The surface that this antibody Fv covers on a flavin reductase from Micromonosporaceae combines a charged loop with neighbouring helices, where small hydrophobic side chains lie among acidic and basic ones. All structures and binding effects described here are computed, and none is measured in the laboratory.

The target, possibly a single domain of the enzyme, has the sequence: MLVPRTEHVGERPSWDCRVCGRPWPCATAKVELAEQYHHFSHGLSVYLGSCMIEAIDDWAAGTGGPPADLYERFLGWADPGIA

The starting design is: VH: EVQLVESGGGLVQPGGSLRLSCAASGFTFSDYWMNWVRQAPGKGLEWVGEILKKKKKYTTHYAESVKGRFTISRDDSKNSLYLQMNSLKTEDTAVYYCAREGTSESSSYEESSGLDPWGQGTTVTVSS VL: DIVMTQTPLSLSVTPGQPASISCKSSQSVLPKLIARLLNWVLQKPGQSPQRLIYEATKRASGVPDRFSGSGSGTDFTLKISRVEAEDVGVYYCMQSLPPPTFGQGTKLEIK

Here is the predicted structure of the unmutated complex.
């Protein structure tokens, strides 16, 4: 399993980027992950899907509930175009 | 009528310090991330840095060219943004603009959509 | 850092004629993300910059509909369908992936 090299990771439980403070995956994380995983898109989808599940759990414990568009936020930007 | 007004520019010697202010009005200042951008005489625009809002712990980021010398801060109770400039160099000579960070309408999670509006600018001249 | 390359750097246009400015991004990864982070800014003579276009194609509030933005891959274009005298100034493309960077600027003049 390929380990993500980006330092831009989601800080729990907010899921804001620990480096830049923007909602994770931040734009920098997206670029760095796309560059690292350009030949292993399944690995990226597995990683992001696991992050989305953890984020859903974290927000379920909070008062605000999960944001809309979770698939688009975590996975939609990484869609290889063909299922 | 959203307004941003910079002040505090002037003439300073290399190695000196200067503090710029940006007064905001016409919007809820505490809800927005804020930026500084500069323009050297006869040159293009260069991003200097940003400061996030209170919910994001006022996290700051800087261009590599100013990191360690410049500090951005804000006072939400005064609707004010600040740029503390230390160890000034002649290449820091520029008009300095404050700018409000826009949010993307394509995203529900605060993705940046550039800078709007910009202030009128304040001139900093670093010269012997 | 992402380099934004504008062409032309200077443009002289007869009033009422169209104008077109190109901006190329050095970031070829995730072109849809880059487009969402692509902006156009105008600095009129003696004035501060103002946002014209955001998300590559969306006009900012108060911007006339003669301004339009488009993009494909790494290539982005600002078009003015009919140049007017108040359109003179320097046009910058800007990308908002940290650190934000600007193109060199395109100076628009009236013939």
């Amino acid at each position: 399993m390929l380990v993500p090299r980006t330092e831009h990771v989601g800080e729990r439980p907010s899921w804001d980027c620990r480096v830049c403070g923007r909602p994770w995956p931040c734009a920098t994380a997206k670029v760095e992950l796309a560059e690292q995983y350009h030949h292993f898109s399944h690995g990226l989808s597995v990683y992001l899907g696991s992050c989305m599940i953890e984020a859903i759990d974290d927000w379920a414990a909070g008062t605000g509930g999960p944001p809309a568009d979770l698939y688009e936020r975590f996975l939609g930007w990484a869609d290889p175009g063909i299922a | 009528e959203v307004q941003l007004v910079e002040s505090g520019g002037g003439l300073v010697q290399p190695g000196g310090s200067l503090r710029l202010s940006c007064a905001a009005s016409g919007f809820t200042f505490s809800d927005y991330w804020m930026n500084w951008v500069r323009q050297a005489p006869g040159k293009g625009l260069e991003w200097v840095g940003e400061i996030l809002k209170k919910k994001k712990k006022y996290t700051t980021h800087y261009a590599e060219s100013v990191k360690g010398r410049f500090t951005i801060s804000r006072d939400d109770s005064k609707n004010s943004l600040y740029l503390q400039m230390n160890s000034l160099k002649t290449e820091d000579t520029a008009v300095y603009y404050c700018a409000r960070e826009g949010t993307s309408e394509s995203s529900s999670y605060e993705e940046s959509s550039g800078l709007d509006p910009w202030g009128q600018g304040t001139t900093v001249t670093v010269s012997s | 850092d992402i380099v934004m390359t504008q062409t032309p750097l200077s443009l002289s246009v007869t009033p009422g004629q169209p104008a077109s400015i190109s901006c190329k991004s050095s970031q070829s990864v995730l072109p849809k993300l880059i487009a969402r982070l692509l902006n156009w800014v105008l600095q009129k003579p003696g004035q501060s910059p103002q946002r014209l276009i955001y998300e590559a194609t969306k006009r900012a509030s108060g911007v006339p509909d003669r301004f339009s933005g488009s993009g494909s891959g790494t290539d982005f274009t600002l078009k003015i369908s009919r140049v007017e005298a108040e359109d003179v100034g320097v046009y910058y493309c800007m990308q908002s992936l940290p650190p934000p960077t600007f193109g060199q600027g395109t100076k628009l003049e009236i013939k």

Residues are numbered sequentially along each chain rather than by an antibody convention. Binder residues are labelled heavy-chain or light-chain, and the others belong to the target. At the start, the heavy chain mainly faces the loop from Asp16 to Pro23, and the light chain faces the helical stretch from Ala27 to Glu35. Each trial is compared with the baseline, the best design up to that point.

The first trial combines heavy-chain Trp33Asp in CDR-H1 with light-chain Val29Lys in CDR-L1. The tryptophan lies against Arg22 and the valine against Glu35. Together, the edits are predicted to diminish binding. The variant cannot be placed reliably on the target, which suggests that offering opposite charges is not enough to replace these contacts, although neither edit can be blamed alone.

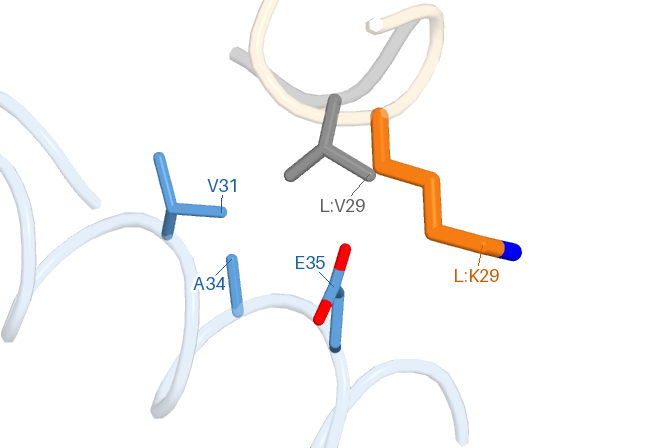
Light-chain Val29Lys, laid onto the earlier pose, with the old side chain gray, the new one orange, and target Val31, Ala34 and Glu35 blue. Each close-up shows one of several predicted models, with close polar atoms joined by dashes; a bond that most other predictions lack is treated as absent in the text.

Heavy-chain Leu52Phe changes a CDR-H2 leucine that rests on Gly21. Predicted binding is essentially unchanged, and the leucine stays. The phenyl ring reaches Cys20 as well as Gly21, so there appears to be room for it, but the wider contact brings no evident advantage.

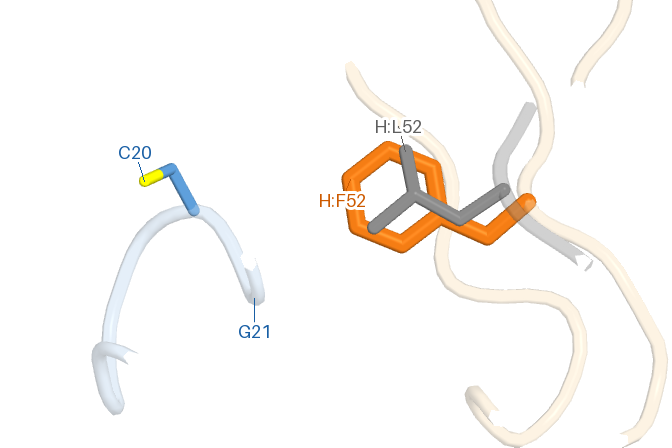
Heavy-chain Leu52Phe beside target Cys20 and Gly21.

The next trial pairs heavy-chain Trp33Asn, at the contact with Arg22, with heavy-chain Thr59Leu, where a CDR-H2 threonine grazes Val19 and Cys20. The pair is predicted to boost binding, and both edits enter the baseline. The asparagine only brushes Arg22, while the leucine makes glancing contact with Cys20 and Gly21. These faint contacts do not explain the gain or show which edit supplies it.

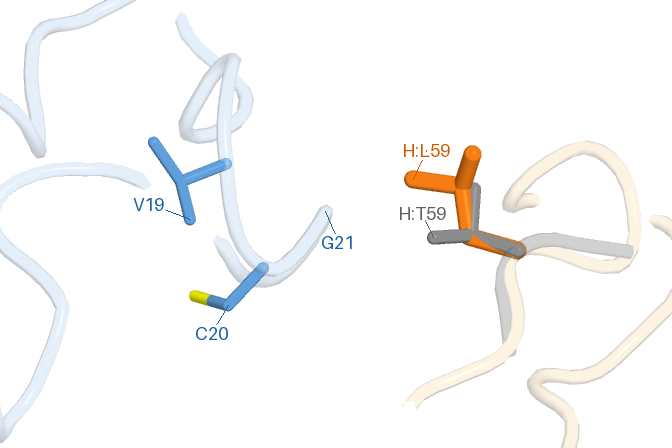
Heavy-chain Thr59Leu near target Val19, Cys20 and Gly21.

In CDR-L1, light-chain Leu33Trp enlarges a residue that sits against Ala27 and Lys30. This edit is predicted to diminish binding and is set aside. Tryptophan keeps both partners, but heavy-chain Glu110 leaves Pro23, and light-chain Arg36 moves away from the similarly charged Lys30. The bulky indole may shift the interface at a cost that outweighs any relief from repulsion.

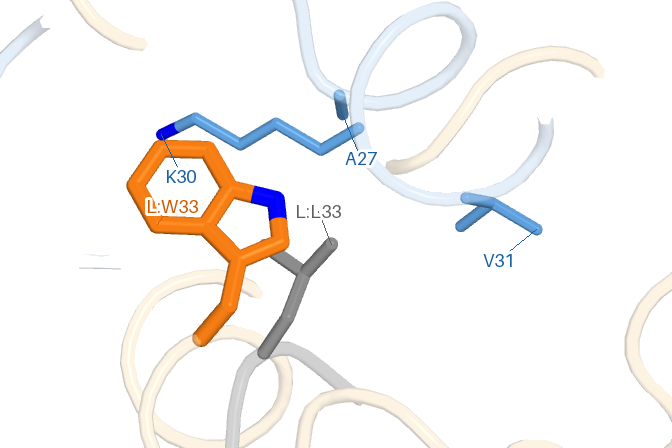
Light-chain Leu33Trp with target Ala27, Lys30 and Val31.

Heavy-chain Glu101Trp replaces a CDR-H3 glutamate that forms a salt bridge with Arg22. Modelled binding holds about level, so the baseline stands. The tryptophan hardly reaches Arg22, but heavy-chain Glu110 leaves Pro23 and pairs with that arginine, plausibly compensating for the missing acid. The salt bridge from heavy-chain Glu111 to Lys30 also disappears.

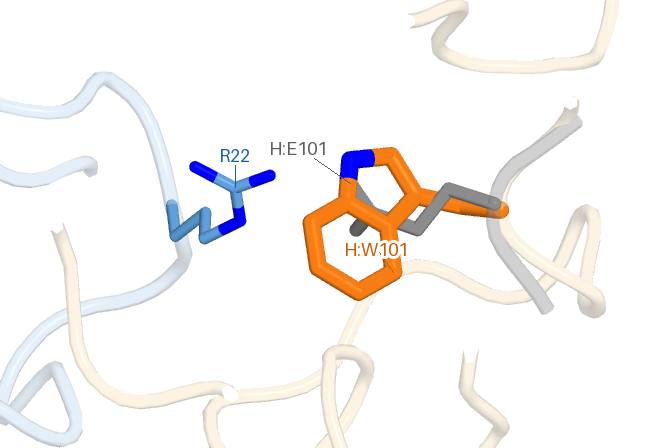
Heavy-chain Glu101Trp with target Arg22.

Heavy-chain Leu52Trp returns to the leucine over Gly21. The edit is predicted to diminish binding sharply, and no dependable arrangement of the complex emerges. Since phenylalanine is tolerated here, the likely difficulty is the larger, fused ring system, which may not fit so close to the target's backbone.

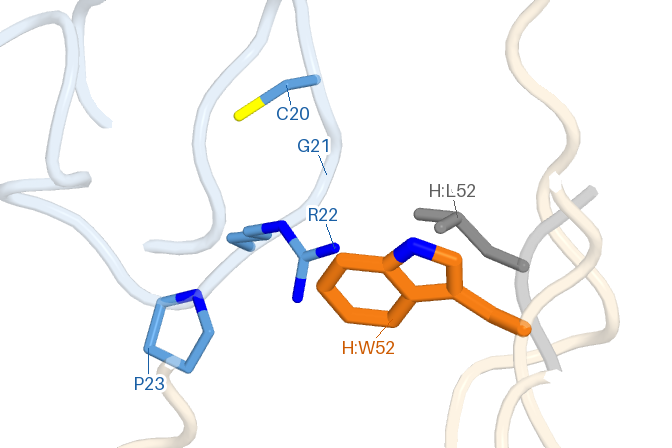
Heavy-chain Leu52Trp alongside target Cys20, Gly21, Arg22 and Pro23.

Light-chain Leu30Val shortens a CDR-L1 side chain nestled among Lys30, Val31, Ala34 and Trp77. The shortening is predicted to diminish binding. Valine retains only Val31, apparently lacking the reach to cover this largely nonpolar patch. Elsewhere, light-chain Arg36 gains a salt bridge with Glu72, while heavy-chain His61 loses its hydrogen bond to the Val19 backbone.

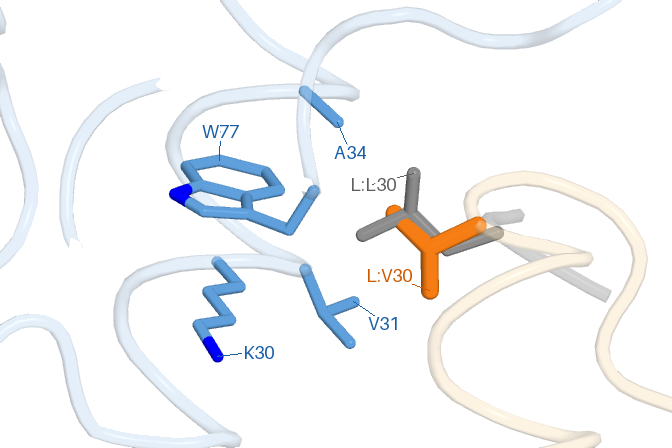
Light-chain Leu30Val among target Lys30, Val31, Ala34 and Trp77.

Light-chain Leu30Phe puts an aromatic ring in place of the same leucine, in the patch bordered by Ala34 and Trp77. Binding is predicted to diminish greatly, and the variant's position on the target is uncertain. Taken with the valine result, this suggests a closely fitted site that suits leucine's length and branching better than a shorter chain or a rigid ring.

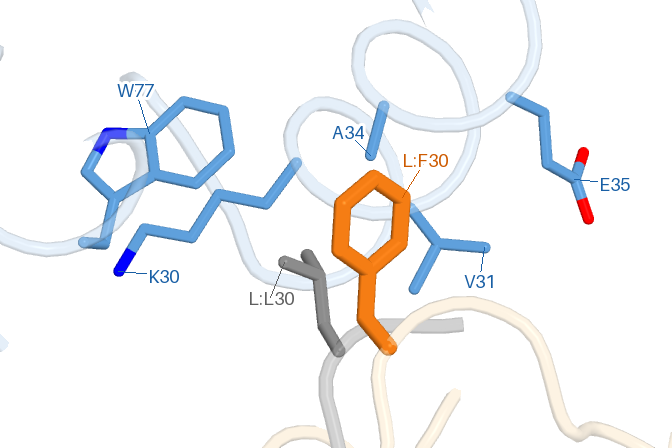
Light-chain Leu30Phe, laid onto the earlier pose, with target Lys30, Val31, Ala34, Glu35 and Trp77.

Heavy-chain Tyr109Phe removes the hydroxyl from a CDR-H3 residue that touches Pro23 and Arg73. The prediction shows little change in binding, and tyrosine is retained. Phenylalanine keeps Arg73 but not Pro23, and heavy-chain Leu59 settles against Cys20. The hydroxyl therefore seems dispensable.

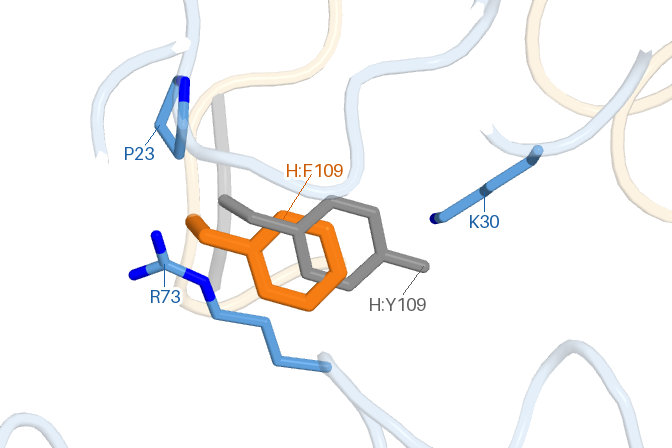
Heavy-chain Tyr109Phe with target Pro23, Lys30 and Arg73.

Heavy-chain Asn33Trp and heavy-chain Ser108Tyr are tried together, replacing the asparagine that brushes Arg22 and a CDR-H3 serine that contacts Asp69. The combination is predicted to diminish binding. The restored tryptophan covers Gly21 and Arg22, the tyrosine meets Arg73, and heavy-chain Lys56 gains a hydrogen bond to the Gly21 backbone. However, heavy-chain Glu50 loses its salt bridge with Arg22. That loss may outweigh the gains, though it cannot be assigned to either edit.

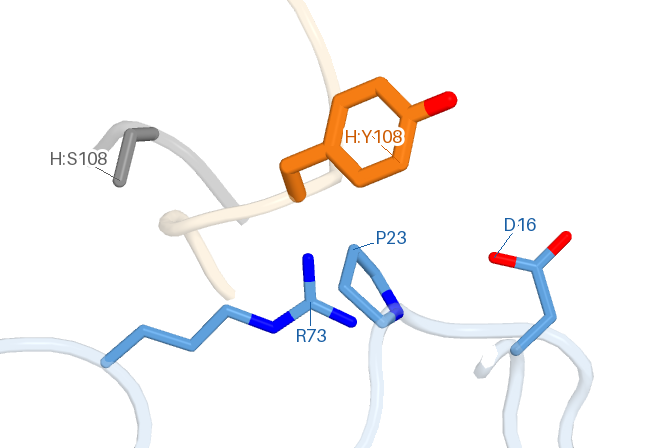
Heavy-chain Ser108Tyr, with the old binder laid onto the new pose, near target Asp16, Pro23 and Arg73.

Light-chain Val29Ile adds a carbon to the side chain next to Glu35. Binding is expected to stay much the same, and the edit is not kept. Isoleucine touches Val31 in addition to Glu35, so the position seems to accept a slightly larger aliphatic residue without rewarding it.

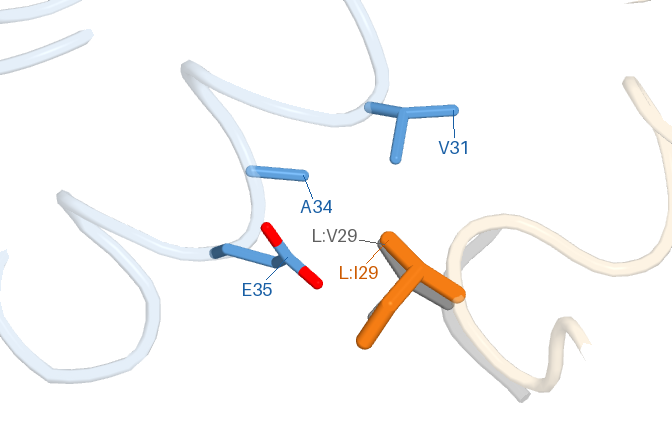
Light-chain Val29Ile beside target Val31, Ala34 and Glu35.

In CDR-H2, heavy-chain Lys56Arg exchanges a lysine that lies against Asp16 and forms a salt bridge with it. The exchange is predicted to boost binding and is carried forward. Arginine preserves the bridge and also rests against Pro23. Its broad, flat guanidinium group probably lets it pair with the acid while covering more of the loop.

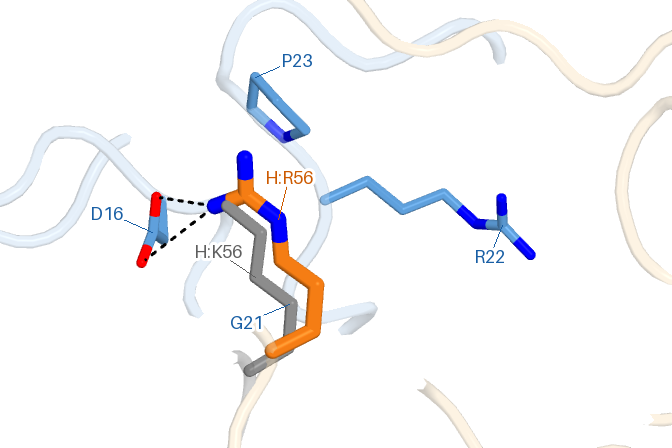
Heavy-chain Lys56Arg with target Asp16, Gly21, Arg22 and Pro23.

On this baseline, heavy-chain Glu101Tyr again replaces the glutamate paired with Arg22. The edit is predicted to diminish binding. Tyrosine finds no lasting partner, and although some heavy-chain contacts form elsewhere, heavy-chain Leu52 loses Gly21, light-chain Leu33 loses Ala27 and light-chain Leu97 loses Val31. Unlike the tryptophan variant, this one gains no substitute salt bridge to Arg22, which may account for the difference.

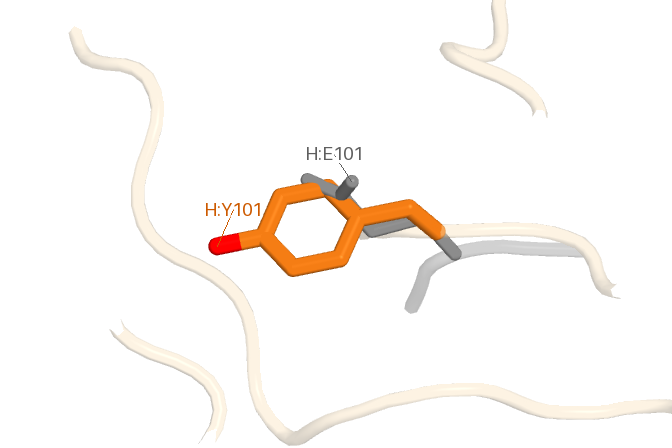
Heavy-chain Glu101Tyr, with the old binder laid onto the new pose and no target residue near enough to draw.

Light-chain Leu33Tyr revisits the leucine against Ala27 and Lys30. Tyrosine is predicted to boost binding and joins the baseline. It keeps both contacts, while the adjacent light-chain Lys32 gains a hydrogen bond to the Gly81 backbone. A single ring may position CDR-L1 favorably in a way that the bulkier tryptophan does not.

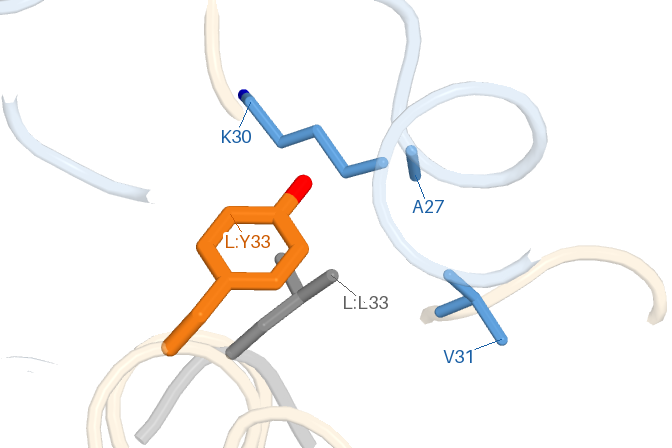
Light-chain Leu33Tyr next to target Ala27, Lys30 and Val31.

Light-chain Lys32Tyr alters that adjacent lysine, which touches Gly81 and Ile82 besides making the backbone hydrogen bond. There is no appreciable shift in predicted binding, so lysine remains. Tyrosine lies along Ile82 and Ala83, and this nonpolar contact perhaps offsets the missing hydrogen bond.

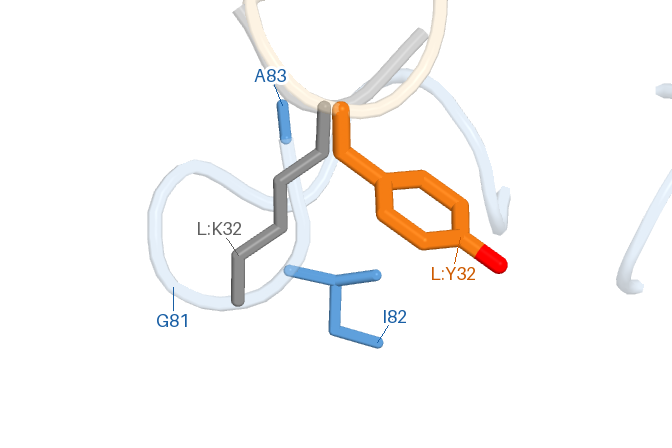
Light-chain Lys32Tyr with target Gly81, Ile82 and Ala83.

Another trial joins heavy-chain Glu110Leu, at a CDR-H3 contact with Pro23, to light-chain Pro31Arg, at a CDR-L1 contact with Ala83. These edits are predicted to diminish binding severely. Neither new side chain engages the target consistently. Heavy-chain Tyr109 and Glu111 find new partners, but light-chain Lys32 loses Ile82 and its hydrogen bond to Gly81, and light-chain Tyr33 loses Ala27. Removing proline's backbone constraint could loosen CDR-L1, although the trial does not separate the two edits.

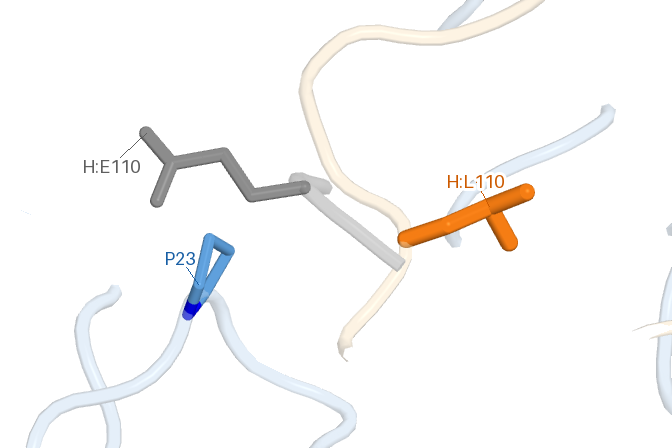
Heavy-chain Glu110Leu near target Pro23.

Light-chain Arg36Lys changes a CDR-L1 arginine that only skims Glu72. Computed binding is about the same, leaving the baseline as it is. The lysine makes no persistent contact, consistent with a peripheral position. Light-chain Lys32 again loses Ile82 and its hydrogen bond to Gly81, which suggests that these interactions are not essential by themselves.

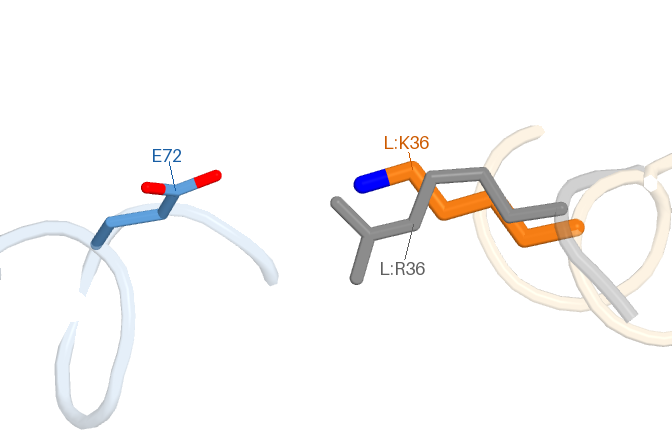
Light-chain Arg36Lys with target Glu72.

Heavy-chain Leu52Tyr and heavy-chain Arg56Ile come together in CDR-H2. In the baseline, the leucine touches Gly21 and Arg22, while the arginine pairs with Asp16, hydrogen-bonds to the Gly21 backbone and meets Pro23. The double edit is predicted to diminish binding by a wide margin. Tyrosine contacts Cys20 and hydrogen-bonds to Arg22, but isoleucine touches only Gly21. The salt bridge to Asp16 is gone, as is the one between heavy-chain Glu50 and Arg22. Losing these charge pairs is a plausible cause, though each edit's share is unknown.

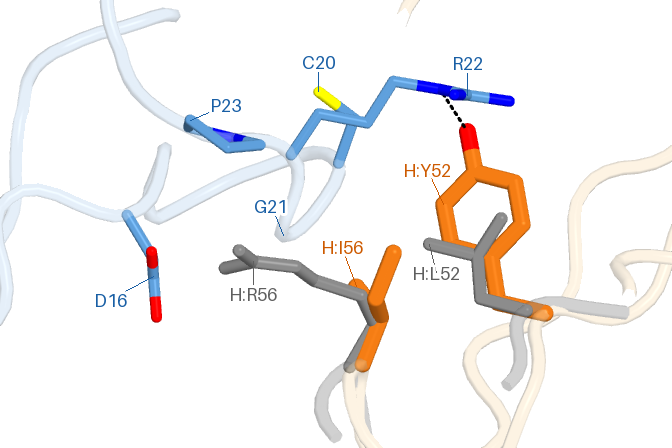
Heavy-chain Arg56Ile and Leu52Tyr with target Asp16, Cys20, Gly21, Arg22 and Pro23.

The best design overall carries heavy-chain Trp33Asn, Lys56Arg and Thr59Leu, together with light-chain Leu33Tyr. Relative to the start, these edits are predicted to boost binding greatly, with moderate confidence in the modelled interface.

Its sequence is: VH: EVQLVESGGGLVQPGGSLRLSCAASGFTFSDYNMNWVRQAPGKGLEWVGEILKKKRKYLTHYAESVKGRFTISRDDSKNSLYLQMNSLKTEDTAVYYCAREGTSESSSYEESSGLDPWGQGTTVTVSS VL: DIVMTQTPLSLSVTPGQPASISCKSSQSVLPKYIARLLNWVLQKPGQSPQRLIYEATKRASGVPDRFSGSGSGTDFTLKISRVEAEDVGVYYCMQSLPPPTFGQGTKLEIK

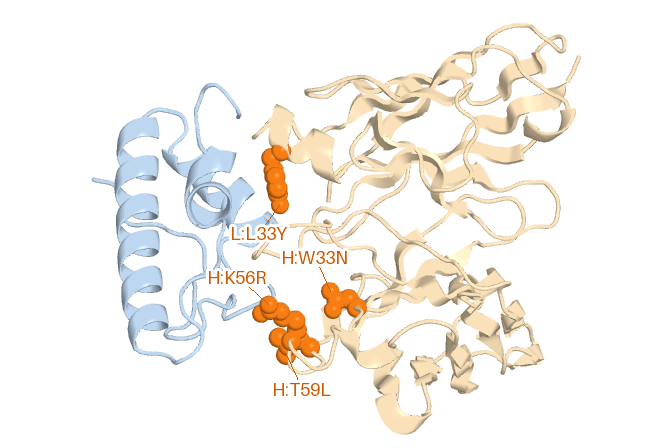
The whole final complex, with the target pale blue, the binder pale orange and the side chains that differ from the start as orange spheres.

At the target's loop, the predictions favor complementary charges: arginine at heavy-chain position 56 for Asp16, and glutamates at heavy-chain positions 50 and 101 for Arg22. Leucine or phenylalanine suits heavy-chain position 52, over Gly21. Heavy-chain Asn33 and Leu59 are supported only as a pair, and either tyrosine or phenylalanine serves at heavy-chain position 109, against Arg73. On the helical surface, the preference is for closely fitted shapes, with leucine at light-chain position 30 reaching Ala34 and Trp77, tyrosine at light-chain position 33 against Ala27 and Lys30, and valine or isoleucine at light-chain position 29.

The predictions disfavor tryptophan at heavy-chain position 52 or light-chain position 33, valine or phenylalanine at light-chain position 30, and changes that remove a salt bridge to Asp16 or Arg22 without replacing it. They also argue against the paired edits heavy-chain Glu110Leu with light-chain Pro31Arg, and heavy-chain Trp33Asp with light-chain Val29Lys, even though the charges of the latter pair look well matched to the target.